A minibinder against dynein light chain

The binder covered a surface of dynein light chain made mostly of β-strands, together with the adjoining loops and one side of a helix. This surface offered backbone groups for strand pairing, as well as aromatic and aliphatic side chains for nonpolar contact.

Target sequence: MSVSSTPMADNNKPVIKNVDMTEEMQQEAVEVARIALEKYPIEKDIAAYIKREFDKKHGSTWHCIVGRNFGSYVTHETKHFIYFYLGQMAVLLFKSG

Starting binder, 82 residues: QRRRPIILVVPYLPLEQVASYREAFEESGYPTEIDGNTLIALARAADPRSRSDSTVLANLSEEDRRRFERRVEAARARVAAQ

In silico complex, binder last:
Amino acid sequence: MSVSSTPMADNNKPVIKNVDMTEEMQQEAVEVARIALEKYPIEKDIAAYIKREFDKKHGSTWHCIVGRNFGSYVTHETKHFIYFYLGQMAVLLFKSG
Amino acid sequence: QRRRPIILVVPYLPLEQVASYREAFEESGYPTEIDGNTLIALARAADPRSRSDSTVLANLSEEDRRRFERRVEAARARVAAQ
Repeated sequence: MSVSSTPMADNNKPVIKNVDMTEEMQQEAVEVARIALEKYPIEKDIAAYIKREFDKKHGSTWHCIVGRNFGSYVTHETKHFIYFYLGQMAVLLFKSG
Repeated sequence: QRRRPIILVVPYLPLEQVASYREAFEESGYPTEIDGNTLIALARAADPRSRSDSTVLANLSEEDRRRFERRVEAARARVAAQ
């Protein structure tokens, strides 16, 4: 009988669900999120870290939502929106203002 | 100045975490309102050609999705009436 290994989720591999953002900035968003997930156990702190890093590097004002279950309707500046999964965590990052 | 809503429906988020998002929006100058598990922030009006609207639905049940859609519609109607 075949023996199969159960695939492990790859928390380093993002799944981009929706994006309006340059490739370079997308890579940065994923990397910052990866770091944030390692540093913080609580979703609000993960989101705050990502938002602060993007404000520093790209100017204000960024907003970040991190969670497993949420719905959002957002208005964002063009070319400044990404929605992706890293592991089981959904990350929404966008600039507004 | 006309504002546009940012609407966040977070059915499982503890009140402390909702308040944290509210505070972050308030610090950015966006007035907020909380209605149950819904946080509404009013983004600054901008040239429509420089902005887009997007909807994100992360793992919501069909019931929560319908409730989200109703809350989005109501919030947009209130803002449009201002």

At the start, the binder's fourth strand paired with target F70, S72, V74 and H76. Its first helix lay against target K44, A47, H63 and I65, and its second helix covered target Y73. All structures and changes in binding described here were computed, and none was measured experimentally. Each variant carried mutations in the parent, meaning the best binder design up to that point.

1. Y21->Q, in the first helix, was predicted to leave binding about the same. The tyrosine had rested against target A47 and I65 and hydrogen-bonded to the V66 backbone. Glutamine kept the I65 contact and bonded to the target C64 backbone, while binder Q17 took over the bond to V66, which may have compensated. The parent was retained.

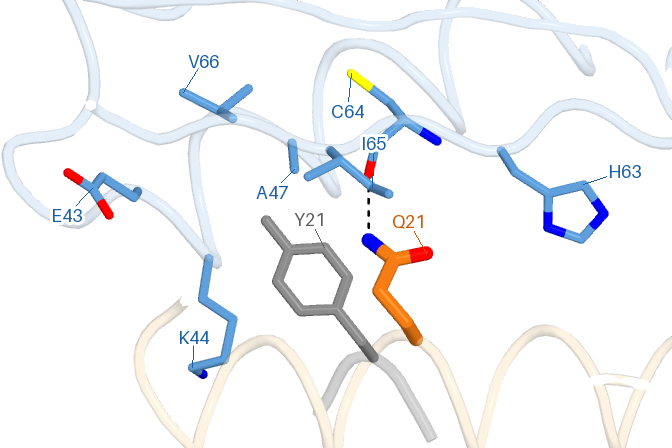
Y21->Q beside target A47, C64, I65 and V66, with the old side chain in gray, the new one in orange and target residues in blue. Dashes in these pictures mark polar contacts in a single prediction; the text counts only contacts that most of the models share.

2. I7->V, Q17->Y and D53->I together made no appreciable difference to predicted binding and were not kept. In the first strand, V7 gained a backbone bond with target Y73, and in the first helix, Y17 reached target I42, E43 and K44. In the fourth strand, I53 touched target Y73 and T75 without the aspartate's hydrogen bonds. Gains and losses may have offset each other.

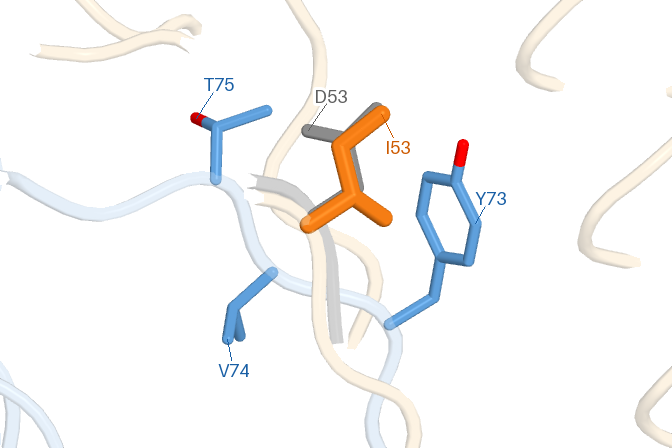
D53->I with target Y73, V74 and T75.

3. With F68->H in the second helix, the variant was expected to bind much like the parent, which stayed in place. Histidine remained against target G71 and S72, exchanging contact with Y73 for a hydrogen bond to the S72 backbone. The site appeared to accept a more polar ring.

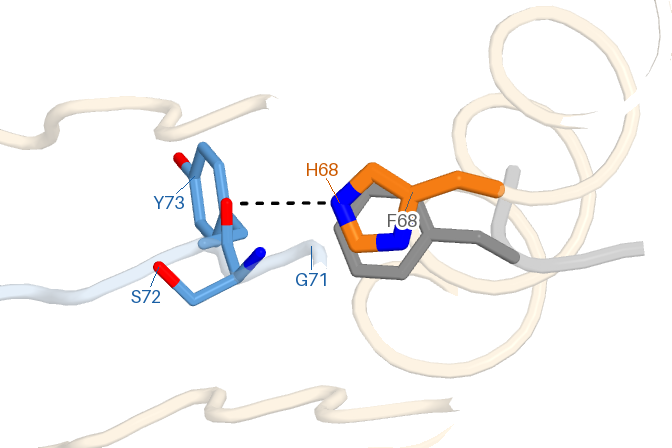
F68->H with target G71, S72 and Y73.

4. Y30->T, S52->G and D53->Q were predicted to impair binding severely and were discarded. The variant could not be placed reliably on the target. In the parent, loop residue Y30 had met target H63 and bonded to the S96 and G97 backbone, S52 had paired with target H76, and D53 had bonded to target Y73 and T75. Loss of the ring or a more flexible strand could have been responsible.

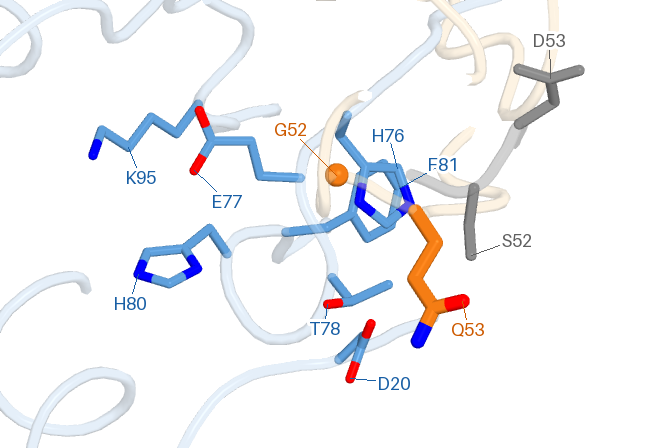
D53->Q and S52->G, overlaid on the parent's pose near target H76, E77 and T78.

5. R51->G left predicted binding essentially unchanged and was not adopted. At the start of the fourth strand, arginine had stretched along target T75, H76 and E77. Glycine only grazed this region, and the backbone bond between binder S50 and target T78 was lost, suggesting that these contacts contributed little.

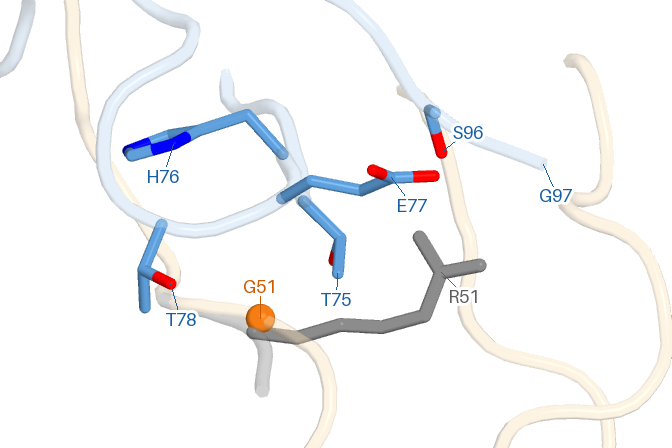
R51->G with target T75, H76, E77 and T78.

6. The variant with I6->Y, Y30->T and S54->G was expected to be a much weaker binder and was dropped. No dependable complex emerged. First-strand I6 had made only marginal contact, whereas fourth-strand S54 had paired with target V74, bonded to H76 and touched F81. The recurrence of Y30->T from variant 4 cast suspicion on that mutation without isolating it.

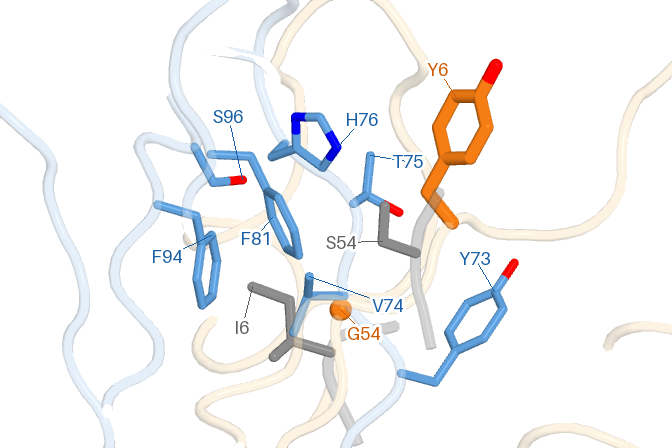
I6->Y and S54->G, overlaid on the parent's pose near target Y73, V74, H76 and F81.

7. S54->W alone was predicted to impair binding greatly, so the parent stood. The binder's position became uncertain. A rigid indole probably could not fit where serine had sat among target V74, H76 and F81 without disturbing the strand pairing.

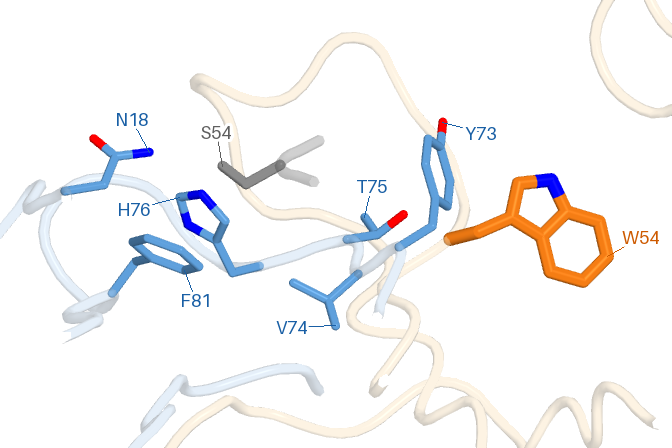
S54->W, overlaid on the parent's pose near target N18, V74, H76 and F81.

8. S50->D, S54->A and R76->K were predicted to improve binding, and this variant became the parent. Loop residue D50 kept the backbone bond with target T78. A54 still paired with target V74 and touched F81 but lacked the bond to H76, while K76, in the second helix, lay against target Y73 without the arginine's hydrogen bond. Alanine may have suited the nonpolar F81 ring, but the contacts did not explain the gain or single out a mutation.

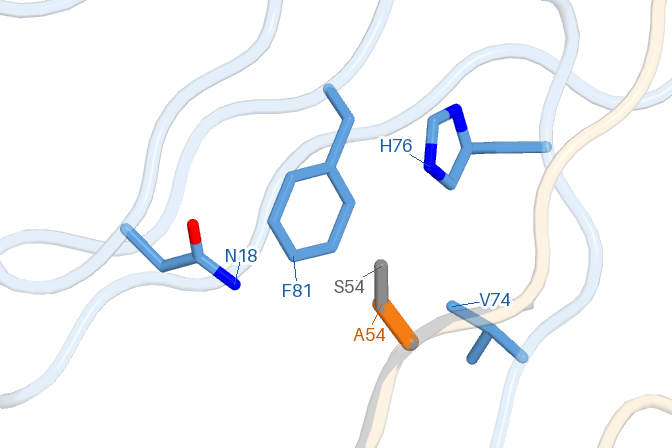
S54->A with target N18, V74, H76 and F81.

9. A54->R had little effect on predicted binding, and alanine was retained. Arginine preserved the contacts with target V74 and F81 and added hydrogen bonds to N18 and H76. Size alone therefore seemed not to explain the tryptophan result, since a flexible chain could reach polar partners from this position.

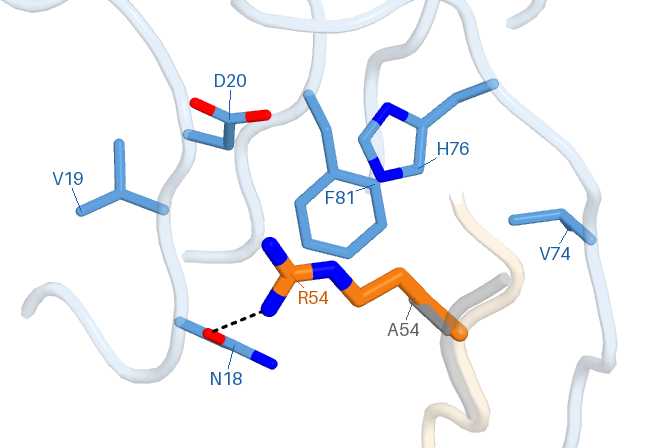
A54->R with target N18, V74, H76 and F81.

10. L8->K, V9->A and Y21->R gave what was expected to be a far weaker binder, which was set aside. Its placement was unresolved. First-strand L8 and V9 had lightly brushed the target around G71 and S72, and Y21 had engaged target A47, I65 and V66. New positive charges at formerly hydrophobic positions may have disrupted either the interface or the binder's fold.

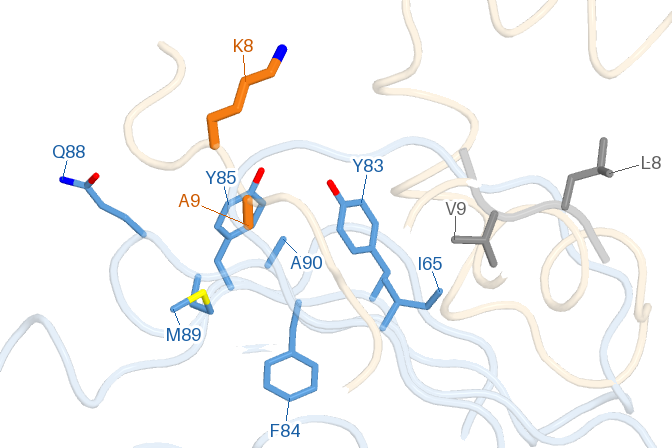
L8->K and V9->A, overlaid on the parent's pose with target I65, Y83, Y85 and A90.

11. L8->V, D53->W and V56->S were predicted to impair binding and were not carried forward. Binder position 8 remained peripheral, and W53 spread over target Y73, V74 and T75 at the cost of the aspartate's hydrogen bonds. In the fourth strand, V56 had nestled among target F70, Y83 and L92. Serine kept the backbone pairing with target S72 but touched only Y83 in that cluster, a plausible source of the decline.

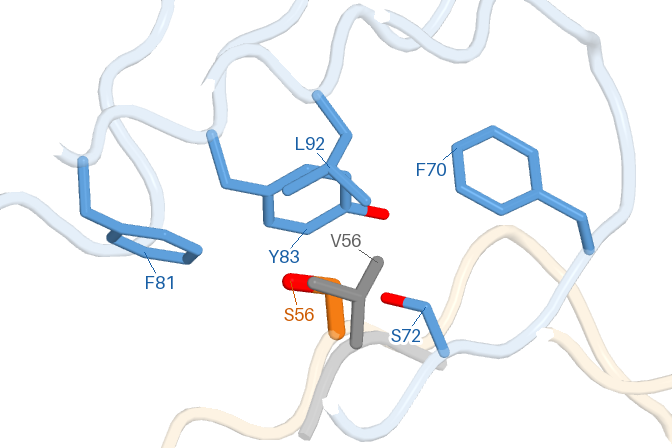
V56->S with target F70, S72, Y83 and L92.

12. P5->L yielded what was expected to be a stronger binder, which became the parent. Both side chains contacted target T75 from the loop before the first strand, and binder L13 gained contact with target F70. The benefit may have come from an adjustment of that strand, as the local contact offered no explanation.

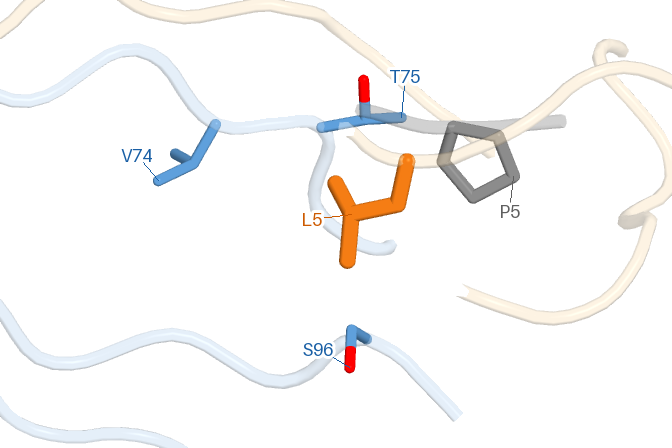
P5->L with target V74, T75 and S96.

13. A58->Q, in the fourth strand, was predicted to impair binding sharply and was rejected. Glutamine kept the backbone pairing with target F70, reached A90 and formed hydrogen bonds to Y83 and Y85, while binder N59 lost its bond to Y85. Crowding, or the cost of burying an amide among aromatic rings, may have outweighed the added contacts.

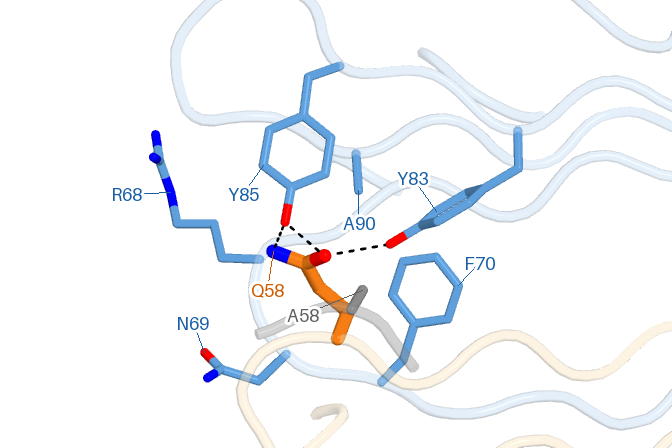
A58->Q with target F70, Y83, Y85 and A90.

14. With I7->V, S52->Y and A58->G, much weaker binding was expected, and the parent remained. V7 lost the isoleucine's contact with target F94, and binder L8 and V10 lost the backbone bonds they had made in the parent with target Y73 and G71. Y52 still paired with target H76 and also touched T78, but G58 no longer paired with target F70. Loosening of both strands was a likely cause.

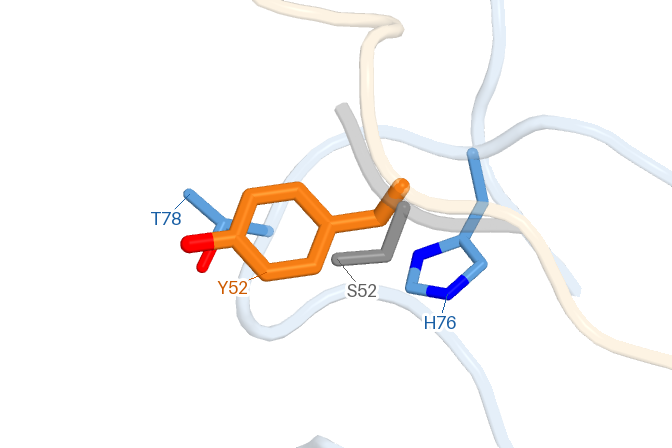
S52->Y with target H76 and T78.

15. E16->K, in the first helix, was predicted to impair binding severely and was not kept. No reliable binding geometry was found. Glutamate had made only glancing contact with target K44, so direct contacts did not account for so large an effect. The charge reversal may have turned attraction into repulsion.

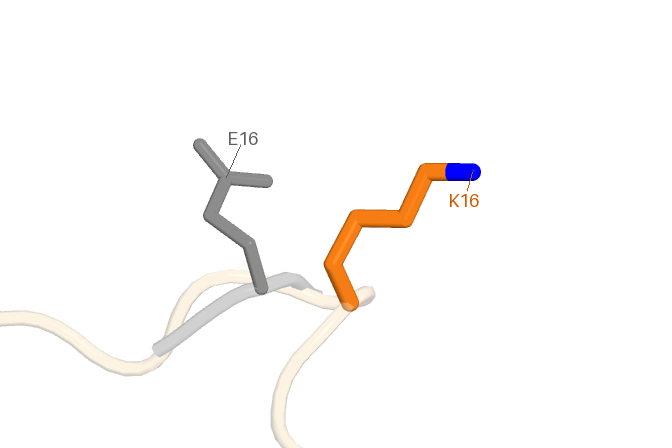
E16->K, overlaid on the parent's pose, with no target residue close enough to be drawn.

16. The Y30->E variant was expected to be a far weaker binder and was discarded. It had no well-defined position on the target. Tyrosine had leaned on target H63 and hydrogen-bonded to H63 and S96. Together with the variants containing Y30->T, this suggested that the aromatic ring helped anchor the loop.

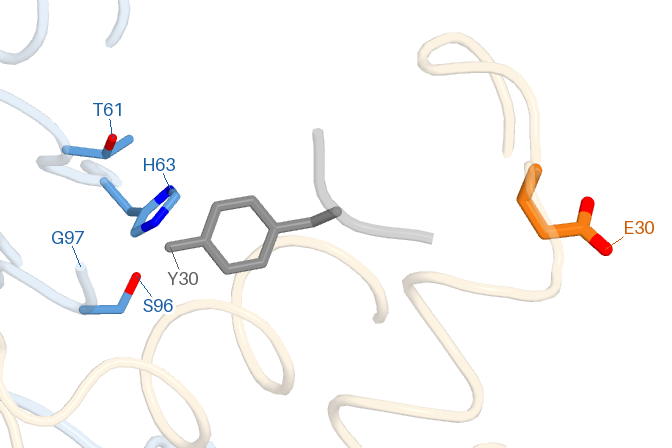
Y30->E, overlaid on the parent's pose near target T61, H63, S96 and G97.

17. L5->P, P11->A and P31->V were predicted to improve binding and were adopted. The restored P5 had no persistent target contact, nor did position 31 in the second strand, and A11 only skimmed target I65, G71 and S72. The first strand, however, shifted register: binder L8 now paired with target T75 instead of Y73, and binder V10 with target Y73 instead of G71. Proline lacks a backbone NH and fits poorly within β-strands, so its removal from positions 11 and 31 may have allowed the shift, although no mutation was tested alone.

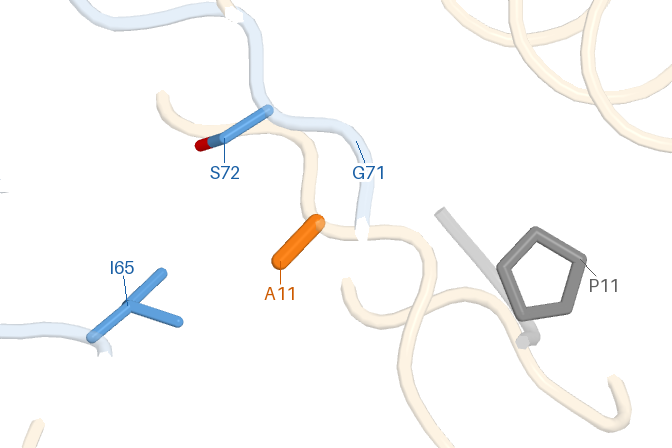
P11->A with target I65, G71 and S72, the old binder overlaid on the new pose.

Variant 17 was the best design overall. It had a confidently modelled interface and was expected to be a far stronger binder than the starting design, from which it differed by P11->A, P31->V, S50->D, S54->A and R76->K.

Final binder: QRRRPIILVVAYLPLEQVASYREAFEESGYVTEIDGNTLIALARAADPRDRSDATVLANLSEEDRRRFERRVEAAKARVAAQ

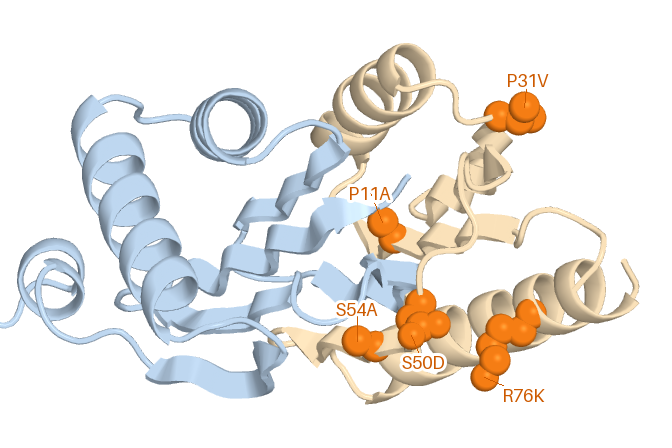
The final complex, with the target in pale blue, the binder in pale orange and side chains that differ from the start as orange spheres.

The predictions favored a binder that paired its backbone along target F70 to T78, through binder positions 50, 52, 54, 56 and 58 and through first-strand positions 8, 10 and 12. The preferred side chains were a hydrophobic V56 among target F70, F81, Y83 and L92, a small A58 beside target F70, an aromatic Y30 against target H63 and an acidic E16 near target K44. Binder position 54 accepted alanine or flexible arginine, and positions 21, 51 and 68 tolerated glutamine, glycine and histidine, respectively. The predictions disfavored tryptophan at 54, glutamine at 58, lysine at 16 and replacement of the ring at 30. Less certainly, because the evidence came from combined mutations, they also disfavored serine at 56, glycine at the paired fourth-strand positions and proline within the binder's strands.